# Shaping a minibinder for D-aminoacyl-tRNA deacylase

Our target is bacterial D-aminoacyl-tRNA deacylase, an enzyme that removes D-amino acids mistakenly attached to tRNA. The site consists largely of beta strands and neighboring loops, which offer backbone hydrogen bonds alongside nonpolar patches.

Here is the target sequence: MVALVQRVSEAAVEIDGAPVGAIEHGLLILLGVHEDDTRTESAWCAEKCARLRVFPDADGKMDESLLDTGGDALVVPQFTLYGDTSVGNRPSFTEAAPPDRADRLYEHFVRELEGHLGQDVPTGEFGAMMDVRLTNDGPVTLWVERRADE

And here is our starting minibinder, 89 residues long: MEMFVLKGRSTQTIRLDPMVFAIEQRVPDNPEKYKELKEYVREVDTKDFAVSMGVEDGELVFNIEVVRFSPRGILKAVLIADKLASIAS

The predicted pose of the binder on its target:
């Protein structure tokens, strides 16, 4: 499983020009589900995202997490994080999970993250065409990855 | 971790579709940085990424499209956007 994490002062997901999820200060998380992923990788990635020390403390040092700040998270499914394509119908999605299993593990990641944060986590829609709008807080960008064979 | 941009506003619109990853990056206009920005755009505009620069309504506008998906290719596209914002600040 991979989470591409960006620190934001605001973010929103739009489908057909309509907002379906929004946050203020926090993390935008693009989530990719691997074909070998289980609930173990999902739970590990969710805890890791909750505990990332990417927010400034009183001295301006990156020493605070979402758990420490009470900040928000917006989770957006992006299966092409495991894609290896140039363009078109090439068979390069062999590492991405099948849609139904990817959607279930995506939902599991969101529930695990909500459990850590003690608040609702807004989401995109799995399989939809989405526009994600954000204001960078930084920029601060991280790649969080956990494989089942680790 | 990328360096902080403590000055100016940076906004993105990311278009997500199963086969598309494209970023529109917007920052305040900074003509003093055009030479460095144009050099970096030329460096990262490759077979893997289509990268362009323009100016609209007092903003620098960068377009980054993933042309060829690769391992961590999406991360690289976001890091290009972050670097452009850093140079422009």
């Amino acid at each position: 499983m991979v989470a591409l994490v960006q620190r934001v002062s605001e973010a929103a997901v739009e489908i057909d020009g309509a907002p379906v999820g929004a946050i203020e200060h926090g993390l935008l998380i693009l989530l990719g589900v691997h074909e070998d992923d289980t609930r173990t990788e999902s739970a590990w990635c969710a805890e890791k995202c909750a505990r990332l020390r990417v927010f400034p403390d009183a001295d301006g040092k990156m020493d605070e997490s979402l758990l420490d700040t009470g900040g928000d998270a917006l989770v957006v499914p992006q299966f092409t994080l495991y894609g290896d394509t140039s363009v078109g119908n090439r068979p390069s999605f062999t590492e991405a999970a099948p849609p139904d299993r990817a959607d279930r593990l995506y939902e599991h990641f969101v529930r695990e993250l909500e459990g850590h944060l003690g608040q609702d986590v807004p989401t995109g829609e799995f399989g939809a065409m989405m526009d994600v709008r954000l204001t960078n807080d930084g920029p601060v960008t991280l790649w969080v990855e956990r494989r089942a064979d680790e | 971790m990328e360096m902080f941009v403590l000055k100016g506003r940076s906004t993105q619109t990311i278009r997500l579709d199963p086969m598309v990853f494209a970023i529109e990056q917007r920052v305040p206009d900074n003509p003093e940085k055009y030479k460095e920005l144009k050099e970096y755009v030329r460096e990262v505009d490759t077979k893997d990424f289509a990268v362009s620069m323009g100016v609209e309504d007092g903003e620098l506008v960068f377009n980054i499209e993933v042309v060829r998906f690769s391992p961590r290719g999406i991360l690289k596209a976001v890091l290009i956007a972050d670097k452009l914002a850093s140079i422009a600040s």

All the structures and binding effects we discuss are computed, and none is measured. Each round alters the current lead, meaning the best design so far, and is judged against it. Substitutions are always in the binder.

## Round 1: L79D

We begin in the binder's second helix, where L79 rests against target T141, and put in aspartate. The modelled interface deteriorates sharply. D79 finds no steady partner, and binder V78 loses touch with target Q6. A short, charged side chain is probably a poor replacement for leucine's nonpolar bulk, and the starting design stays.

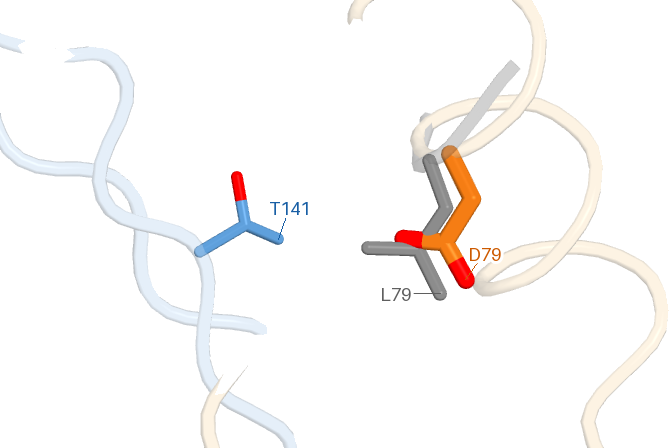
Binder L79D beside target T141, with the old side chain in gray, the new one in orange and the target in blue. Throughout, dashed lines are the polar contacts of just the one model drawn; the text follows the consensus of the predictions, so the two can differ.

## Round 2: V5S and D82L

Binder V5, in the first strand, grazes target G138 and P139, while D82, in the second helix, touches target P139 and hydrogen-bonds to T141. Together, V5S and D82L are predicted to diminish binding, so neither is kept.

The serine hydrogen-bonds to the backbone of target P139. The leucine still touches that proline but cannot bond to T141, and binder R72, V78 and L79 lose contacts too. We cannot separate the effects of the two substitutions.

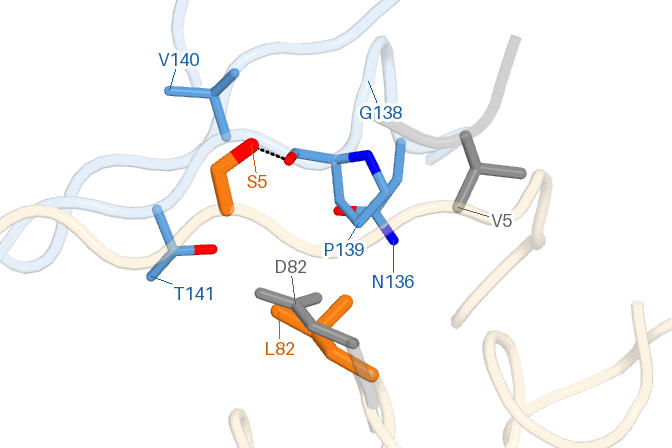
Binder V5S and D82L with target G138, P139 and T141.

## Round 3: L16M

In the second strand, L16 pairs its backbone with target M130 and lies against M130 and V132. With methionine here, the modelled interface is essentially unchanged, and we keep leucine. M16 preserves the pairing and touches target L30, V76 and V132, suggesting that this nonpolar patch accommodates either side chain.

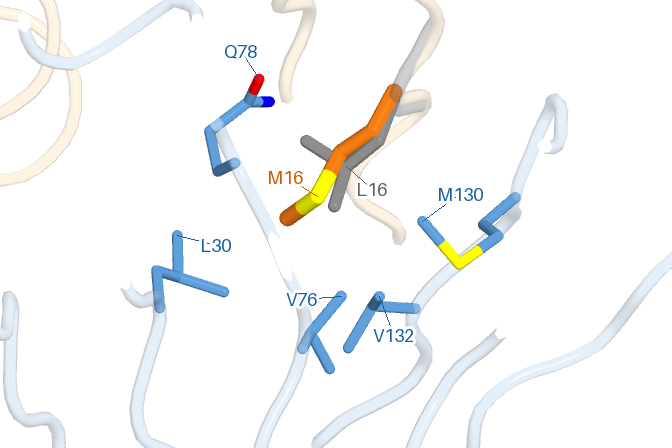
Binder L16M among target L30, V76, M130 and V132.

## Round 4: L75V

Now we shorten L75, a second-helix residue that leans on target W143, to valine. The modelled interface deteriorates. V75 still meets W143 and adds target L4, so the contacts alone do not explain this. Perhaps valine, which branches close to the backbone, suits the helix less well.

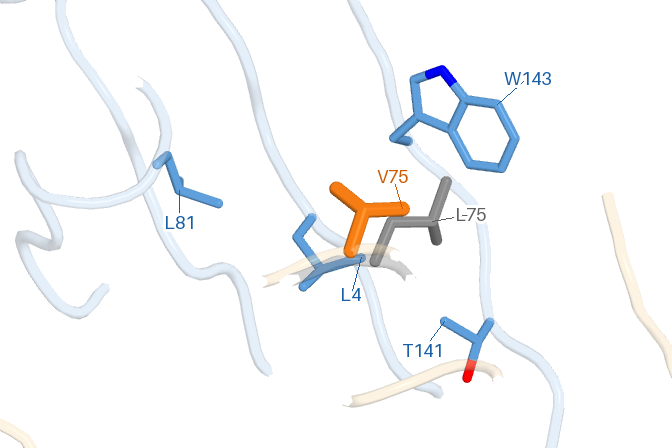
Binder L75V with target L4 and W143.

## Round 5: L79Y

Back at L79, which touches target T141, we try tyrosine. Predicted binding holds about level, and the current lead stands. Y79 has no steady target contact, though binder M1 gains one with target V144. Since aspartate and tyrosine both lose T141, the earlier penalty more likely reflects aspartate's charge or small size.

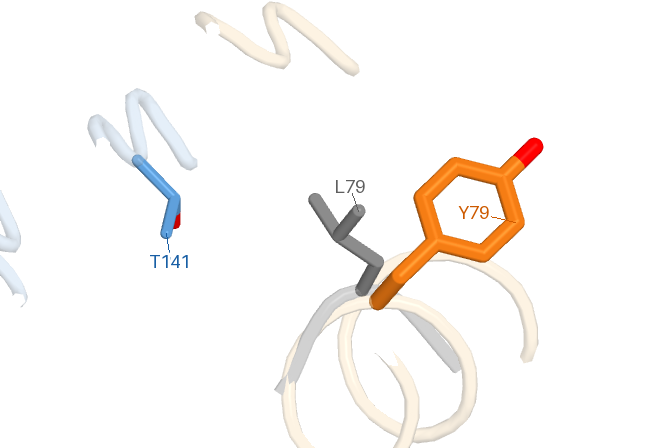
Binder L79Y beside target T141.

## Round 6: D82I

Binder D82 touches target P139 and hydrogen-bonds to T141. Changing it to isoleucine is predicted to boost binding, and this variant becomes the current lead.

I82 keeps the proline contact without the hydrogen bond. Elsewhere, binder M1 gains target V144, while binder T13, R72 and V78 lose contacts. A nonpolar neighbor may suit the proline in this setting, but the contacts offer no clear explanation.

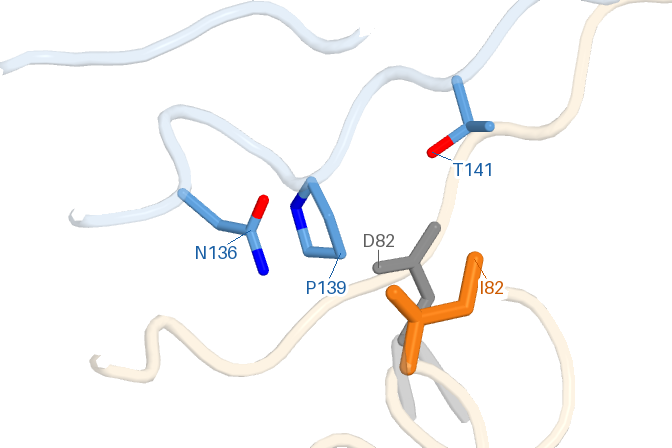
Binder D82I with target N136, P139 and T141.

## Round 7: M1V and E2R

At the binder's amino terminus, M1 nestles among target L52, L142 and V144, and E2 pairs its backbone with target W143. With M1V and E2R together, the modelled interface deteriorates badly.

Yet the valine retains those partners and adds target K48, and the arginine retains the pairing. A shorter nonpolar side chain or the charge reversal could be responsible, but the contacts do not tell us.

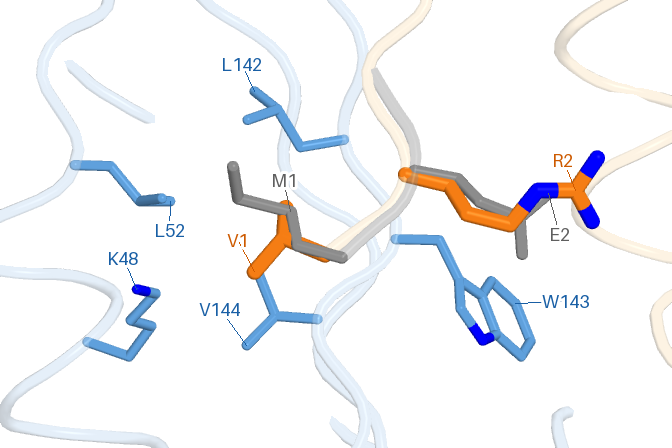
Binder M1V and E2R with target K48, L52, L142, W143 and V144.

## Round 8: R72K

Loop residue R72 lies against target W143, and we exchange it for lysine. Predicted binding hardly moves, so arginine stays. K72 meets the same tryptophan, plausibly because either long, positively charged side chain can lie along an aromatic ring.

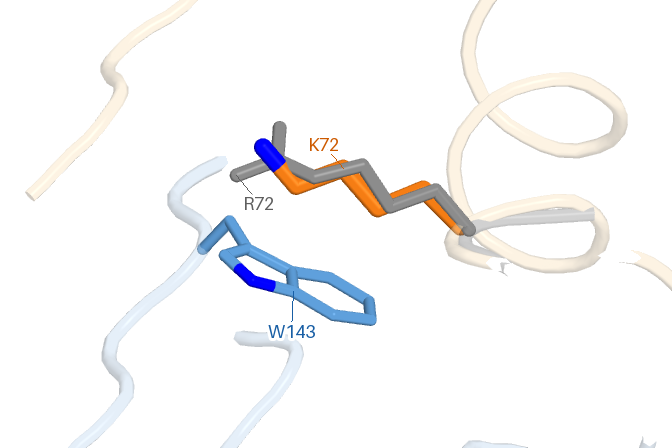
Binder R72K beside target W143.

## Round 9: Q12N

In the second strand, Q12 touches target L134 and pairs with its backbone. Asparagine offers the same amide on a side chain one carbon shorter. This substitution is predicted to diminish binding greatly, and it is set aside.

N12 keeps both interactions, while binder L6 loses contact with target P139. Shorter reach may matter in this design, but the size of the penalty is unexplained.

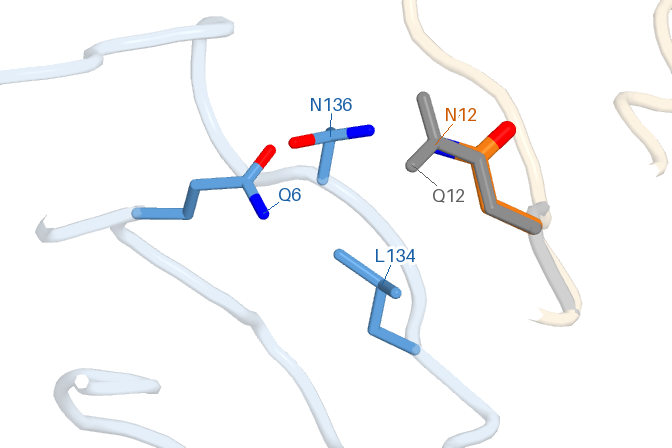
Binder Q12N with target Q6, L134 and N136.

## Round 10: F69L and L75P

Loop residue F69 sits against target T80 and T85, with backbone hydrogen bonding to T85, while binder L75 meets target W143. We introduce F69L and L75P, and the modelled interface deteriorates severely.

Both positions keep their partners, and L69 adds target G83. However, binder E2 shifts its pairing from target W143 to T141, and binder M1 loses target L52 and V144. Proline may distort the helix, though losing the aromatic ring could also contribute.

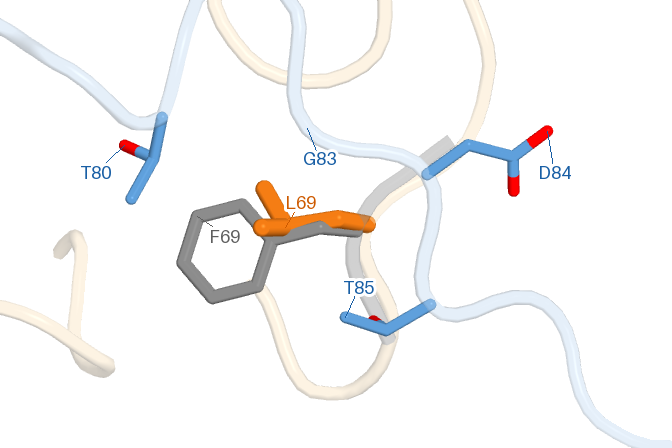
Binder F69L with target T80, G83, D84 and T85.

## Round 11: D17I

At the end of the second strand, D17 contacts target M129. Isoleucine here is predicted to diminish binding substantially, leaving the current lead in place. I17 still touches M129, while binder M3 loses target M62. A nonpolar residue might seem a natural partner for methionine, but its branched bulk may fit poorly where the strand ends.

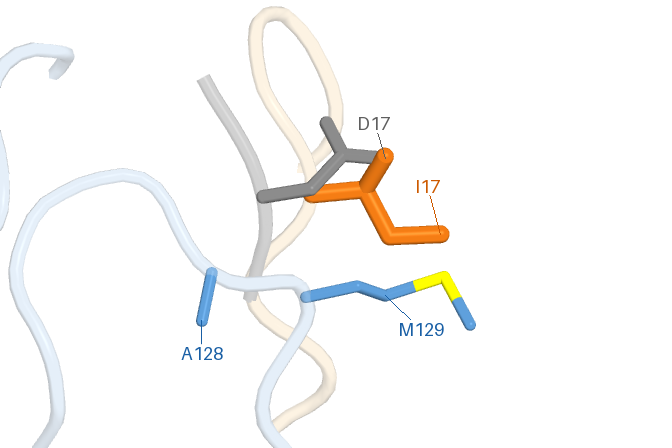
Binder D17I with target A128 and M129.

## Round 12: Q12N and D17G

Next we combine Q12N, at the position paired with target L134, and D17G, which removes the side chain touching target M129. The modelled interface improves, and both substitutions join I82 in the current lead.

N12 retains its partner, and G17 only brushes target Q78, T80, A128 and M129. Its neighbors gain contacts, R15 with target M129 and L16 with target V76 and M130. Because Q12N alone does so poorly on the same lead, the comparison points to glycine, at least alongside N12. Its small size and flexibility may let the strand settle closer.

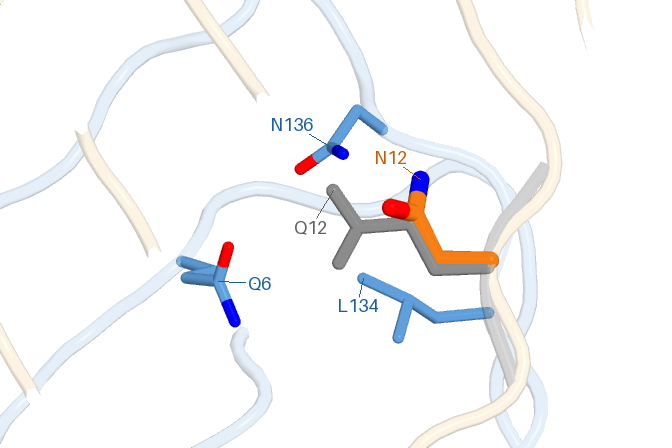
Binder Q12N near target Q6, L134 and N136.

## Round 13: L75M

We return to L75, against target W143, this time with methionine. The modelled interface deteriorates markedly, although M75 still reaches the tryptophan. Methionine is comfortable in helices, so helix preference cannot explain every result here. The common thread may be how closely leucine's shape fits this spot.

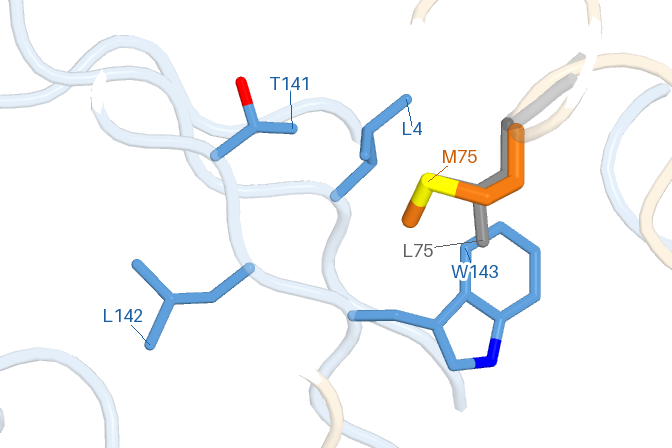
Binder L75M with target L4, T141 and W143.

## Round 14: F69I

What happens when F69, resting on target T80 and T85, becomes isoleucine? The substitution is predicted to diminish binding sharply. I69 keeps those contacts and the backbone bonding, and adds target G83. But binder M19 loses its packing with target T80, and binder V20 its hydrogen bond to target Q78. The flat ring may help organize this whole corner.

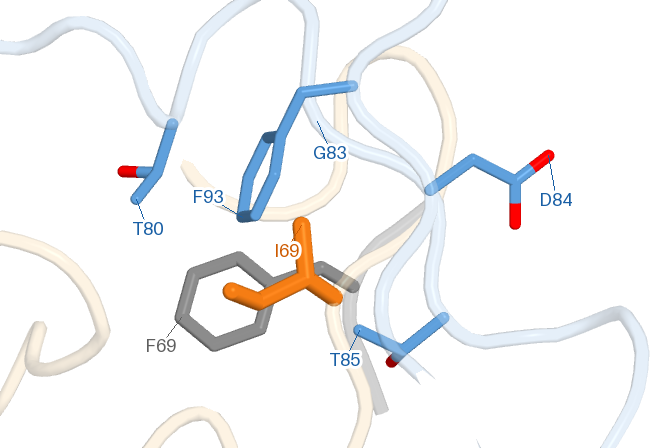
Binder F69I with target T80, G83, T85 and F93.

## Round 15: I82D

Binder I82 touches target P139, and we now change it back to aspartate. This is predicted to boost binding, and the variant becomes the current lead.

D82 keeps the proline contact and recovers the hydrogen bond to target T141. Binder L6 and V78 regain target P139 and Q6, respectively, and binder G8 pairs with the backbone of target G138. The preference is the opposite of round 6, so N12 and G17 apparently change what suits this position, perhaps by altering how the binder sits.

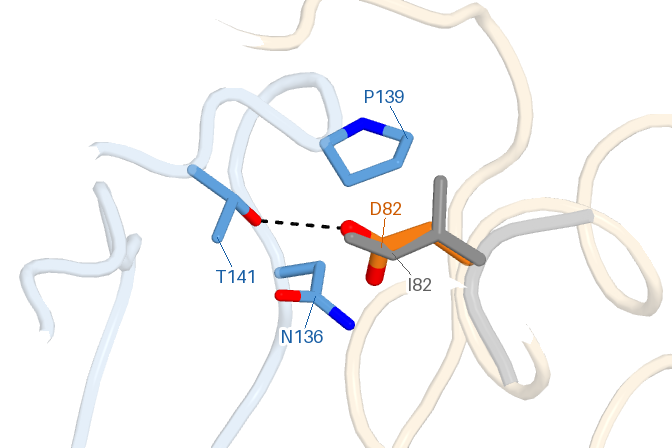
Binder I82D with target N136, P139 and T141.

## Round 16: R15L

In the second strand, R15 lies along target M129 and forms a salt bridge with target D131. With leucine in its place, predicted binding is much the same, and arginine stays. L15 keeps the methionine contact without the salt bridge, suggesting that the charge pair adds little overall.

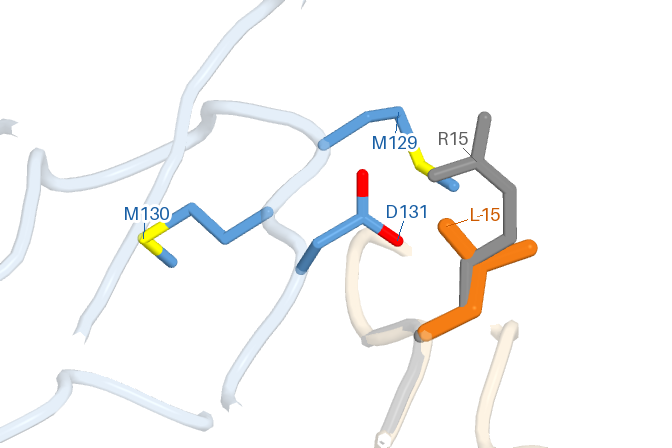
Binder R15L with target M129, M130 and D131.

## Round 17: T11Y

On the same strand, T11 only skims target L134 and T135. Enlarging it to tyrosine leaves the modelled interface about as good as before, so we keep threonine. Y11 reaches target R133, and binder G8 gains a backbone hydrogen bond to target N136. Added contacts evidently need not make a better design.

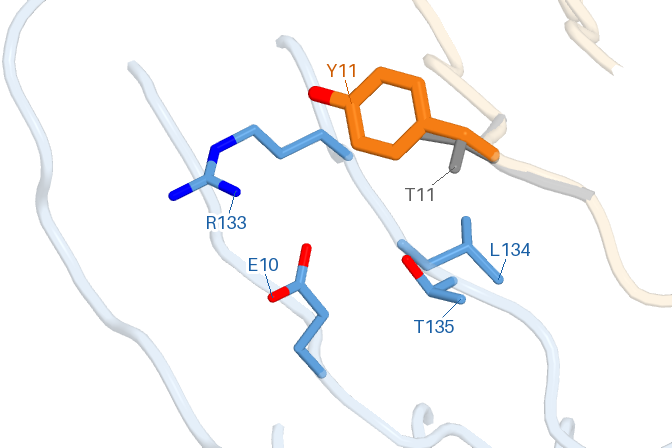
Binder T11Y with target R133, L134 and T135.

## Round 18: K7M

Loop residue K7 makes glancing contact with target G138 and P139. Changing it to methionine has no clear effect on predicted binding, and lysine stays. M7 is just as loosely engaged, so this side chain probably contributes little.

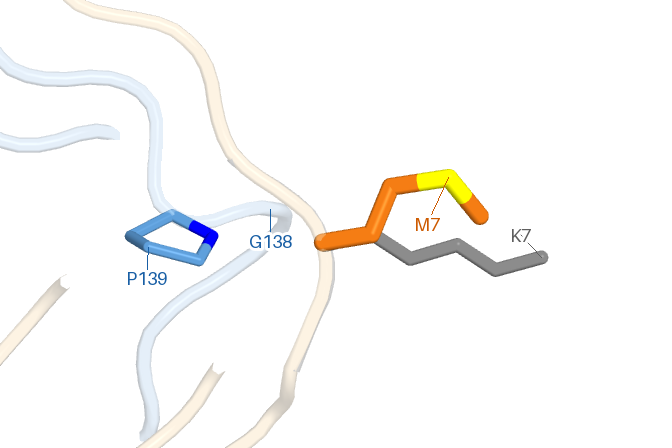
Binder K7M with target G138 and P139.

## What this target wants

The best design overall comes from round 15. It differs from the start only by Q12N and D17G, yet its modelled interface improves greatly and is predicted with confidence.

Here is its sequence: MEMFVLKGRSTNTIRLGPMVFAIEQRVPDNPEKYKELKEYVREVDTKDFAVSMGVEDGELVFNIEVVRFSPRGILKAVLIADKLASIAS

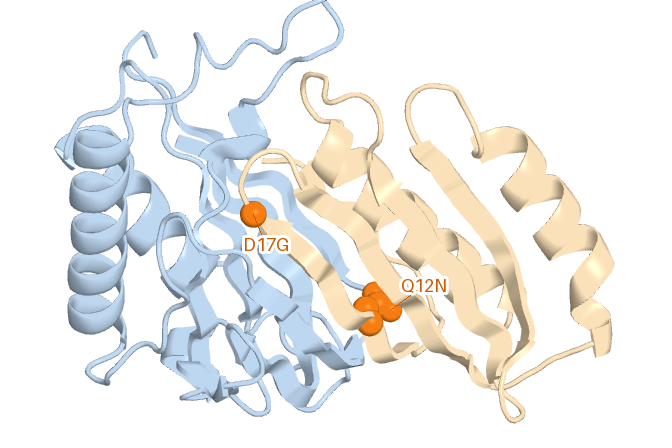
The whole final complex, with the target in pale blue, the binder in pale orange and side chains that differ from the start as orange spheres.

The predictions favor a binder built on backbone pairing. Binder E2, F4, L6 and G8 pair with target W143, T141, P139 and G138, while binder S10, N12, I14 and L16 pair with target N136, L134, V132 and M130.

On that framework, they favor phenylalanine at binder position 69, against target T80 and T85, and leucine at binder position 75, against target W143. Binder position 16 accepts leucine or methionine, 72 arginine or lysine, and 79 leucine or tyrosine. Positions 7, 11 and 15 tolerate the substitutions tried.

Other preferences in the binder depend on context. Glycine at 17 is favored together with asparagine at 12. With that pair present, a hydrogen-bonding aspartate at 82 does better than isoleucine, and without it the order reverses.

For predicted binding, the things to avoid are aspartate at 79, isoleucine at 17 or 69, valine or methionine at 75, Q12N without D17G, and the combinations V5S with D82L, M1V with E2R, and F69L with L75P. Many of these keep their immediate target partners, which suggests that this site asks for the right side-chain shape as well as contact.